# Exploring an antibody interface with a Marinagarivorans porin

The target is an OmpA-OmpF porin of the OOP family from Marinagarivorans, possibly just one domain of it. The binding site is largely helical, with adjoining loops and a short stretch of strand.

Target sequence: MNYVSINGERYEKRLLDLATTYTTGRGEGELSKKEVLSLITCAKDGMSVTEPELKTLYFIRQNFNFSRAAIELFDAQMLTL

Starting antibody Fv: VH: DVQLQESGPSLVKPSQTLSLTCSVTGDFISLIGWSWIRKFPGNRLEYMGYVNHNNKAYYNPSLKSRISITRDTSKNQYYLDLNSVTTEDTATYYCANKGGNYWGQGTLVTVSA VL: DIVLTQSPATLSVTPGNSVSLSCRASQSVKNYLHWYQQKSHESPRLLIKYASTRNSGIPSRFRGRGRGTRFRLSINSVETEDFGMYFCQQSSGRPNTFGGGTKLEIK

Predicted structure:
């Protein structure tokens, strides 16, 4: 299944699964800079980020924790999408 | 649909702990973070803090060691504890999802001797 | 803390006319600026997320624009149901903060 429904909205399962994996079982429960690069690379798996991928990246920004360096990288990348 | 309901005392004495519960019903997903926001007399809003899906909480520094936000996923409930209250903590308290799409109706809490 | 300054504090308008509300941030919030409406005795209602994206169910007469430190909310052809308080909120930096609000009232 390519999508997960949350409150009637569809999100990319691949990206949510990665973010969940990266923040589960590790000490701080935060996305690292390296893991953010991995998420963005996954979303760009080809040419351009799709609308569902962009919506899912915003969902991750909103609901997941990031280290300070990770959030700065994430926000910089989001401006180019 | 997701529905949020705040519950707890409407009157608390100074120096006591203010304890509120947010009950969530309807569609729920464990990946959503949950927030507490309060509105002071005079329409000033303050973001108090949130708890995310892995039980990590973040608090407004203005509330520092006085605040605790926790969750009980088996009951779909989120909790606010605010210690050592003063009359300056009188406000309407809201729970909301972190994205701000869903809000409780708010509960007025008055801190008075 | 990132300070959000909303202007004007009060805006009086005749229904059918259009208005524009301002929110200025003390430092860049990129596009992590959101707009809420709050009517008397109601909870805040999310109108615009990420500077320009309307929330589900929000009428097209509400439009957001801006990036960085300067943001505006436009309401075309104000309806009687639009009167109330409008707040901007940033989620770029911790703690998240709200603006002081603009009261939209009938002229």
């Amino acid at each position: 299944m390519n999508y997960v429904s949350i409150n009637g909205e569809r999100y990319e399962k691949r990206l949510l699964d990665l973010a969940t994996t990266y923040t589960t079982g590790r000490g701080e429960g935060e996305l690292s800079k390296k893991e953010v690069l991995s998420l963005i690379t996954c979303a760009k798996d080809g040419m351009s980020v799709t609308e569902p991928e962009l919506k899912t990246l915003y969902f991750i920004r909103q609901n997941f924790n990031f280290s300070r360096a990770a959030i700065e990288l994430f926000d910089a990348q989001m401006l180019t999408l | 649909d997701v529905q949020l309901q705040e519950s707890g005392p409407s009157l608390v004495k100074p120096s006591q702990t203010l304890s509120l519960t947010c009950s969530v019903t309807g569609d729920f997903i464990s990946l959503i973070g949950w927030s507490w926001i309060r509105k002071f007399p005079g329409n000033r809003l303050e973001y108090m803090g949130y708890v995310n899906h892995n039980n990590k909480a973040y608090y407004n520094p203005s509330l520092k060691s006085r605040i605790s936000i926790t969750r009980d996923t088996s009951k779909n409930q989120y909790y606010l504890d605010l210690n050592s209250v003063t009359t300056e903590d009188t406000a309407t308290y809201y729970c909301a999802n972190k994205g701000g799409n869903y809000w409780g109706q708010g509960t007025l809490v008055t801190v008075s001797a | 803390d990132i300070v959000l300054t909303q202007s004007p504090a009060t805006l009086s308008v005749t229904p059918g006319n259009s208005v524009s509300l301002s929110c200025r941030a003390s430092q860049s919030v990129k596009n992590y600026l959101h707009w809420y409406q709050q009517k008397s005795h109601e909870s805040p209602r999310l109108l615009i997320k990420y500077a320009s994206t309307r929330n589900s169910g929000i009428p097209s007469r509400f439009r957001g624009r801006g990036r960085g430190t300067r943001f505006r909310l436009s309401i075309n052809s104000v309806e009687t149901e639009d009167f109330g308080m409008y707040f901007c909120q940033q989620s770029s930096g911790r703690p998240n903060t709200f603006g002081g609000g603009t009261k939209l009232e009938i002229k």

All structures and binding effects described here were inferred by computation rather than observed. Residues are numbered sequentially along each chain, not by an antibody scheme. Each mutant was built from, and compared with, the best design so far, called the incumbent.

## Polar contacts across both chains

The first mutant combined heavy-chain Lys56Val and Lys98Glu with light-chain Asn31Gly. The old residues had made, respectively, a salt bridge to target Glu30, a hydrogen bond to the target Gln62 backbone and a hydrogen bond to target Tyr58. In the model, the mutations rendered the antibody far less sticky toward the target. No reliable pose emerged, plausibly because several polar contacts were disturbed at once.

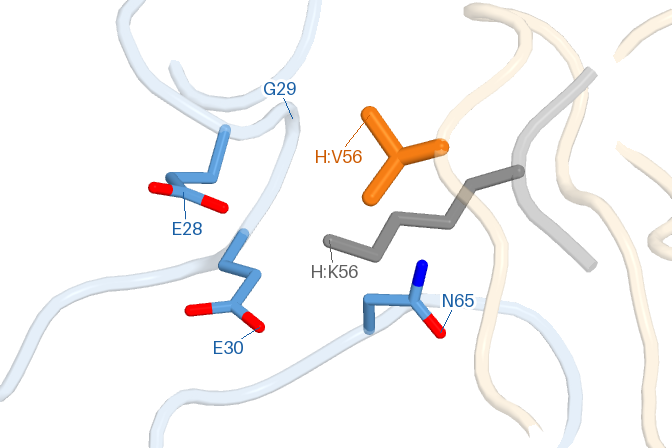
Heavy-chain Lys56Val is shown near target Glu28, Gly29, Glu30 and Asn65, with the old side chain gray, the new one orange and target residues blue. Throughout, dashed lines are the polar contacts of just the one model drawn; the text counts only contacts that most of the models share.

Next came heavy-chain Asp27Ser and Tyr58Asn with light-chain Ser92Gly. The aspartate had grazed target Asn7, the tyrosine had grazed target Glu30 and Asn65, and the serine's backbone had hydrogen-bonded to target Arg61. Carrying these mutations, the antibody was predicted to bind worse than the incumbent. Its placement was uncertain, though glycine may have loosened the light-chain loop.

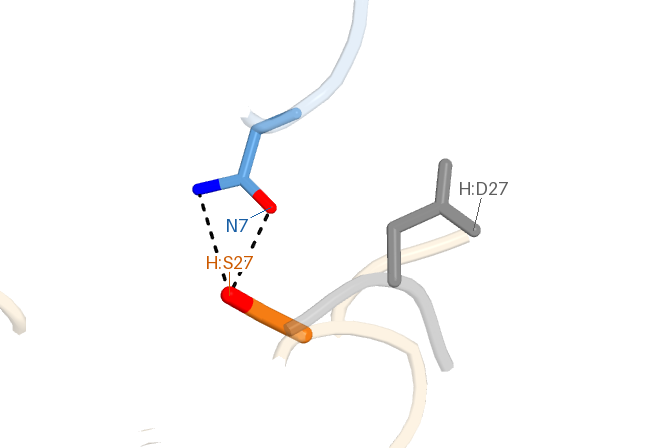
Heavy-chain Asp27Ser is shown beside target Asn7.

Heavy-chain Tyr50Arg, Tyr58His and Gly99Lys replaced tyrosines that had brushed target Asn65 and a glycine whose backbone had hydrogen-bonded to target Gln62. When binding was assessed, this mutant was predicted to bind far less strongly than the incumbent. There was no trustworthy pose to explain why, but the added positive charge may have been unwelcome.

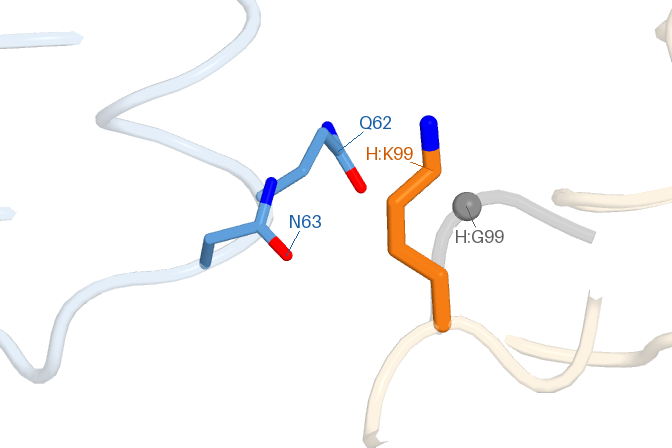
Heavy-chain Gly99Lys is shown with target Gln62 and Asn63.

## The light chain and the target helices

Light-chain Asn31Asp and Tyr32Asn altered CDR-L1. The asparagine had hydrogen-bonded to target Tyr58, while the tyrosine had rested against target Tyr58, Arg61 and Asp75, hydrogen-bonding to the last. The pair made the modelled antibody much less sticky. No dependable complex formed. Likely costs were the loss of a broad aromatic surface and a new negative charge near target Asp75.

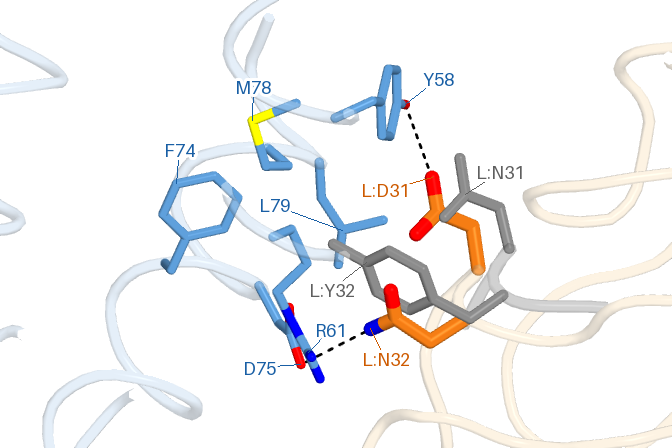
Light-chain Tyr32Asn and Asn31Asp are shown among target Tyr58, Arg61, Asp75 and their neighbors.

Heavy-chain Tyr102Arg was combined with light-chain Tyr32His and Tyr50Gln. The first ring had lain against target Asn7 and the others against target Tyr58, with light-chain Tyr50 also hydrogen-bonding to target Gln62 and the target Tyr58 backbone. With these mutations, the antibody was expected to bind far worse than the incumbent. Its pose was unresolved, perhaps because the more polar replacements could not reproduce the tyrosines' packing.

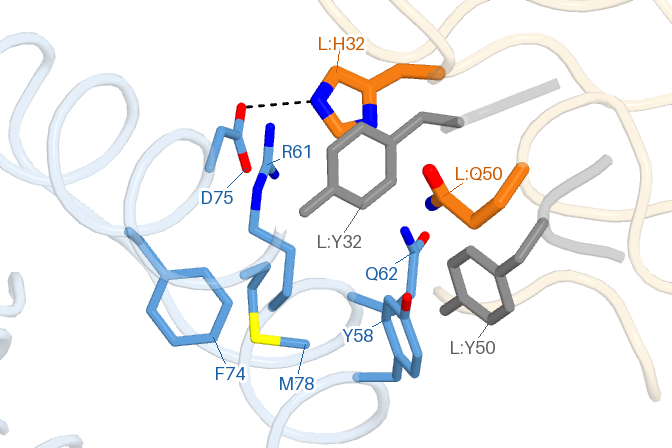
Light-chain Tyr32His and Tyr50Gln are shown with target Tyr58, Arg61, Gln62 and Asp75.

Another mutant joined heavy-chain Asn54Arg and Tyr58Arg to light-chain Tyr50Phe. In CDR-H2, the asparagine had hydrogen-bonded to the target Gly29 backbone and the tyrosine had skimmed target Glu30 and Asn65. The light-chain tyrosine had engaged target Tyr58 and Gln62. On assessment, predicted binding was far weaker than the incumbent's. No clear pose resulted. Phenylalanine keeps the ring without its hydrogen-bonding hydroxyl, but the bulky, charged arginines could equally have been responsible.

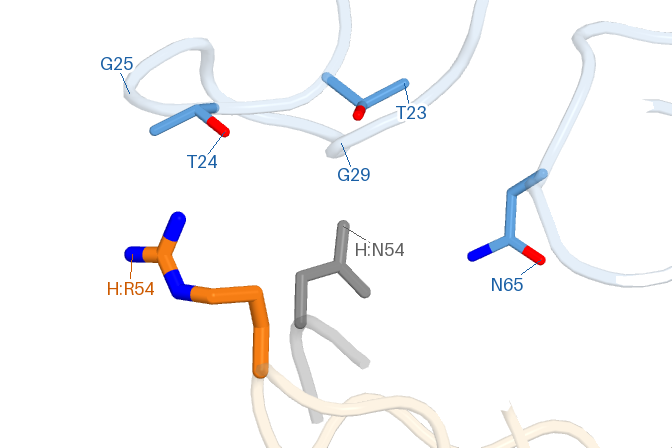
Heavy-chain Asn54Arg, laid onto the incumbent's pose, is shown near target Thr23, Gly29 and Asn65.

## Around target Ile6 and Gln62 to Asn65

Heavy-chain Ile29Ser and Asn52Asp came with light-chain Arg94Gln. The isoleucine had packed against target Ile6, the asparagine had hydrogen-bonded to target Asn65, and the arginine had just reached that same residue. The changes left the antibody far less sticky in the prediction. Without a credible pose, the loss could not be traced to any one mutation.

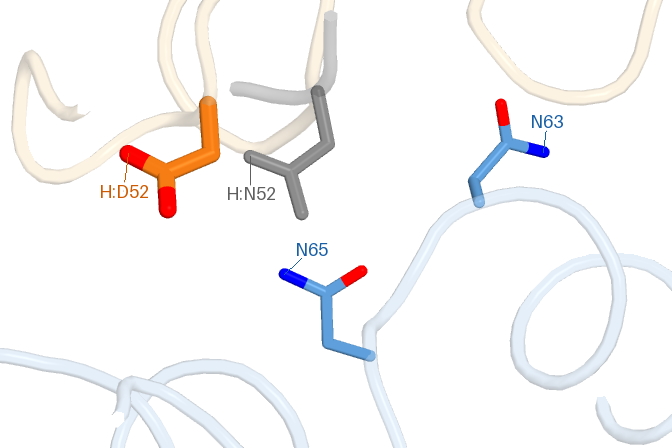
Heavy-chain Asn52Asp is shown with target Asn63 and Asn65.

Heavy-chain Ile29Ser was then tried with heavy-chain Lys98Arg and light-chain Asn31His, at positions that had contacted target Ile6, Gln62 and Tyr58, respectively. Carrying this set, the antibody was predicted to bind better than the starting design, and it became the incumbent.

The serine still touched target Ile6, and the arginine kept the hydrogen bond to the target Gln62 backbone. The histidine preserved the hydrogen bond to target Tyr58 and added ring packing, a plausible but unisolated source of the gain. Elsewhere, heavy-chain Leu31 reached target Phe64, while heavy-chain Lys56 lost its salt bridge.

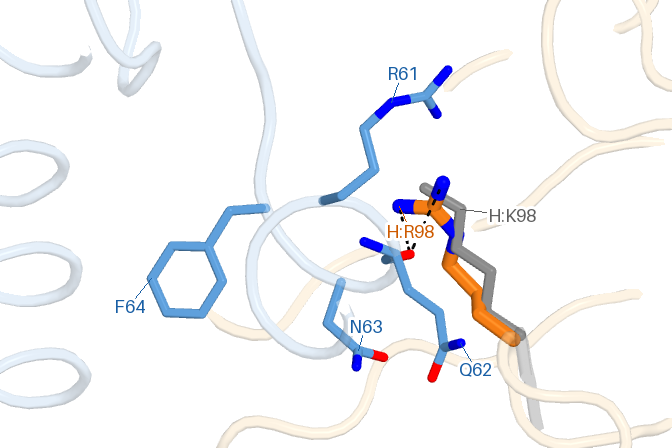
Heavy-chain Lys98Arg is shown beside target Arg61, Gln62, Asn63 and Phe64.

Heavy-chain Gly99Asn accompanied light-chain Tyr50Arg and Ser56Asn. The glycine had by now only grazed target Gln62, the tyrosine had engaged target Tyr58 and Gln62, and the serine had lacked a steady partner. Assessed against the target, the mutant was predicted to bind far less strongly than the incumbent. It could not be placed reliably. As before, losing the CDR-L2 tyrosine was a reasonable suspect.

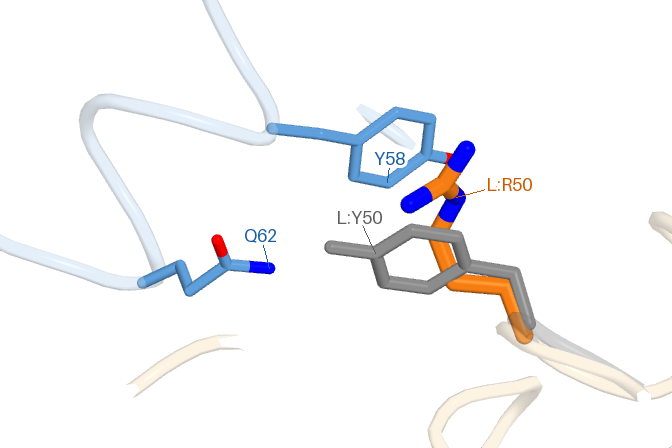
Light-chain Tyr50Arg, laid onto the incumbent's pose, is shown with target Tyr58 and Gln62.

Heavy-chain Ile32Val, Gly33Ala and Gly99Glu changed residues that had, respectively, packed against target Phe59, hydrogen-bonded through the backbone to target Asn63 and grazed target Gln62. The mutations rendered the modelled antibody stickier, and all were carried forward.

The valine retained its contact, the alanine added packing on target Asn63 while keeping the backbone bond, and the glutamate settled against target Gln62. Replacing glycines may have filled space and stiffened the loops enough to outweigh hydrogen bonds lost by heavy-chain Asn52 and Asn54 and light-chain Tyr50.

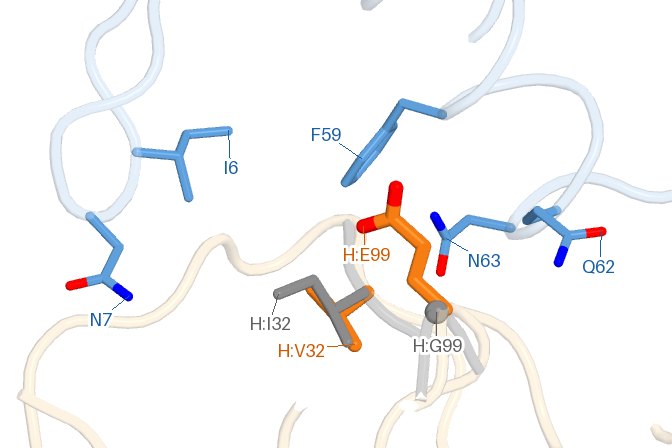
Heavy-chain Ile32Val and Gly99Glu are shown with target Ile6, Phe59, Gln62 and Asn63.

Light-chain His31Asp and Ser92Trp replaced the histidine lying against target Tyr58 and the serine whose backbone had bonded to target Arg61. Bearing both, the antibody was expected to bind far worse than the incumbent. No convincing pose was found. Aspartate may again have been repelled by target Asp75, and tryptophan may have crowded CDR-L3.

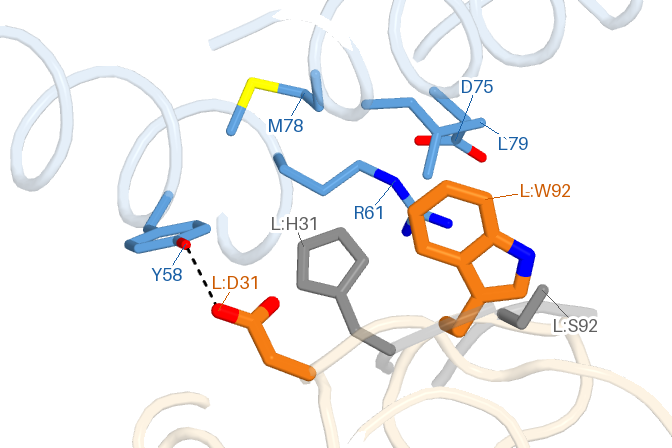
Light-chain His31Asp and Ser92Trp are shown among target Tyr58, Arg61, Asp75, Met78 and Leu79.

## The target loops at Asn7, Gly29 and Asn65

Heavy-chain Asn52Asp, Asn54Gln and Tyr102Gln followed. The first asparagine had brushed target Asn63 and Asn65, the second had hydrogen-bonded to the target Thr23 backbone, and the tyrosine had packed against and hydrogen-bonded to target Asn7. When its binding was computed, the mutant bound more strongly than the incumbent and replaced it.

The longer heavy-chain Gln54 bonded to the target Gly29 backbone, while the other new residues made only light contact. Heavy-chain Tyr58 and light-chain Arg94 gained hydrogen bonds to target Asn65, perhaps offsetting contacts lost at target Arg61 and Gln62. Like heavy-chain Ile29Ser, Asn52Asp had now appeared in both a losing and a winning set, so a group's failure need not condemn each member.

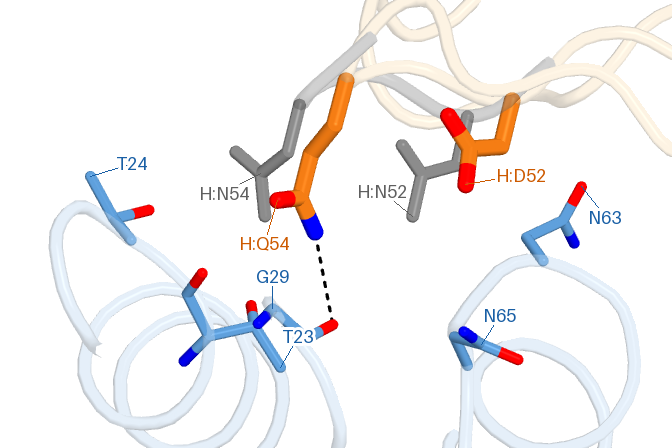
Heavy-chain Asn54Gln and Asn52Asp are shown with target Thr23, Gly29, Asn63 and Asn65.

Heavy-chain Phe28Thr and Gln102Tyr were paired with light-chain Asn96Phe. The heavy-chain residues had lightly touched target Ile6 and Asn7, respectively, and the asparagine had no lasting contact. In the prediction, these changes made the antibody less sticky. Both the threonine and the restored tyrosine hydrogen-bonded to target Asn7, while the new phenylalanine found no steady partner. Heavy-chain Arg98 lost its bond to the target Gln62 backbone, which may have mattered more than the gains.

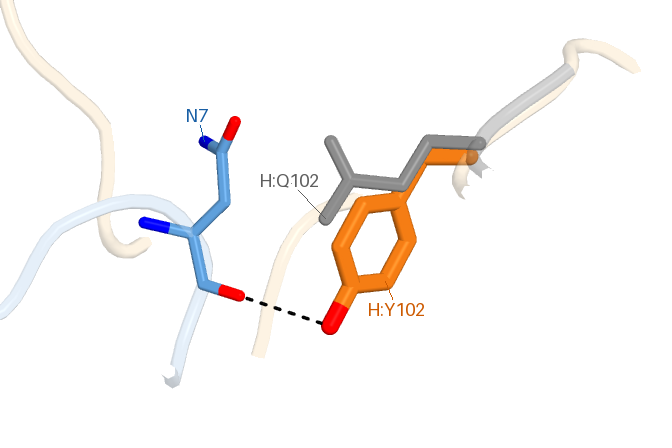
Heavy-chain Gln102Tyr is shown beside target Asn7.

Heavy-chain Leu31Phe and Asp52Thr came with light-chain Ser91Asp. The leucine had nestled against target Leu16, Phe59 and Phe64, the aspartate had grazed target Asn63, and the serine had skimmed target Arg61 and Gln62. Carrying these, the antibody was predicted to bind about like the incumbent, which stayed.

The phenylalanine covered the same hydrophobic patch, the threonine hydrogen-bonded to target Asn65, and the new aspartate formed a salt bridge with target Arg61. However, heavy-chain Tyr58 let go of target Asn65 and heavy-chain Val2 of target Asn7, so gains and losses may have cancelled.

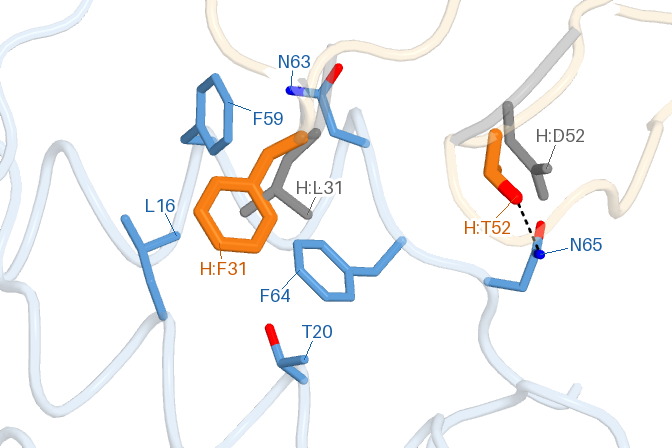
Heavy-chain Leu31Phe and Asp52Thr are shown with target Leu16, Phe59, Phe64 and Asn65.

Heavy-chain Phe28Thr returned alongside heavy-chain Gly100Leu. The phenylalanine had only brushed target Ile6, and the CDR-H3 glycine had no stable contact. On assessment, the mutant was predicted to bind more strongly than the incumbent, and both mutations were kept.

Neither new side chain gained a contact, so any benefit was probably indirect. Heavy-chain Val2 and Asp27 formed new hydrogen bonds along target Ser5, Asn7 and Gly8, suggesting that the neighboring loops had settled differently.

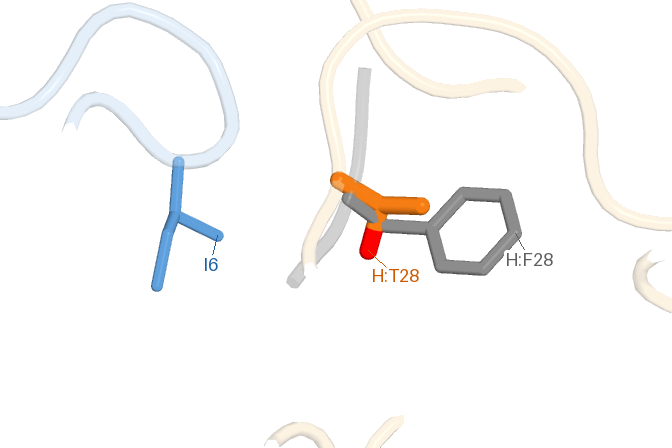
Heavy-chain Phe28Thr is shown beside target Ile6.

Heavy-chain Gln102Tyr and light-chain Asn96Phe were tried again, now with light-chain Ser92Leu. The glutamine had rested on target Asn7, the asparagine had lacked a steady partner, and the serine's backbone had bonded to target Arg61. This set rendered the modelled antibody far less sticky. The tyrosine bonded to the target Asn7 backbone and the phenylalanine grazed target Gln62, but the leucine lost the bond to target Arg61. That loss, with lost contacts at target Ile6, Asn7 and Asn65, may explain the decline.

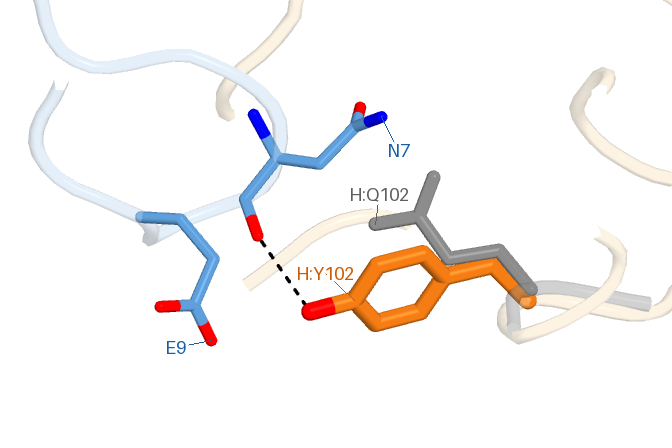
Heavy-chain Gln102Tyr is shown with target Asn7 and Glu9.

## The whole interface

The best design carried heavy-chain Phe28Thr, Ile29Ser, Ile32Val, Gly33Ala, Asn52Asp, Asn54Gln, Lys98Arg, Gly99Glu, Gly100Leu and Tyr102Gln, plus light-chain Asn31His. It was predicted to bind far better than the start.

Final sequence: VH: DVQLQESGPSLVKPSQTLSLTCSVTGDTSSLVAWSWIRKFPGNRLEYMGYVDHQNKAYYNPSLKSRISITRDTSKNQYYLDLNSVTTEDTATYYCANRELNQWGQGTLVTVSA VL: DIVLTQSPATLSVTPGNSVSLSCRASQSVKHYLHWYQQKSHESPRLLIKYASTRNSGIPSRFRGRGRGTRFRLSINSVETEDFGMYFCQQSSGRPNTFGGGTKLEIK

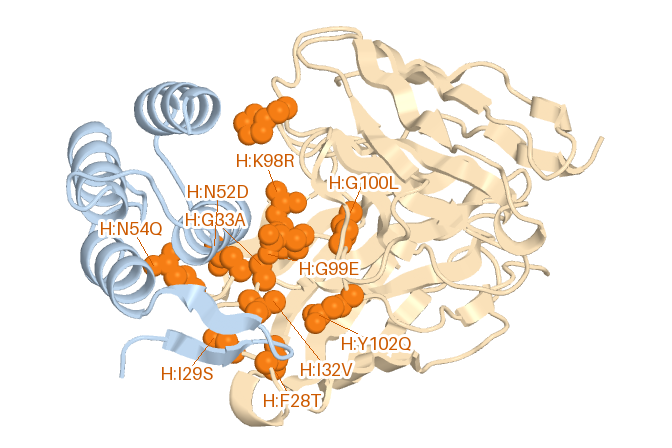
The final complex is shown with the target pale blue, the antibody pale orange and side chains that differ from the start as orange spheres.

Because mutations always came in groups, preferences at single positions remain inferences. On the heavy chain, the predictions favored hydrophobic residues at 31 and 32 for the patch of target Leu16, Phe59 and Phe64, with Ala33, Arg98 and Glu99 meeting target Gln62 and Asn63. They also favored hydrogen-bonding side chains: heavy-chain Asp27 along target Ser5 to Gly8, heavy-chain Gln54 at the target Thr23 backbone, and heavy-chain Asp52 and Tyr58 with light-chain Arg94 around target Asn65.

On the light chain, the predictions favored the rings of His31, Tyr32 and Tyr50 around target Tyr58, and a positive Lys30 opposite target Asp75. They disfavored sets that removed those tyrosines or heavy-chain Tyr58, replaced light-chain Ser92, or put an acid at light-chain 31 or heavy-chain 98.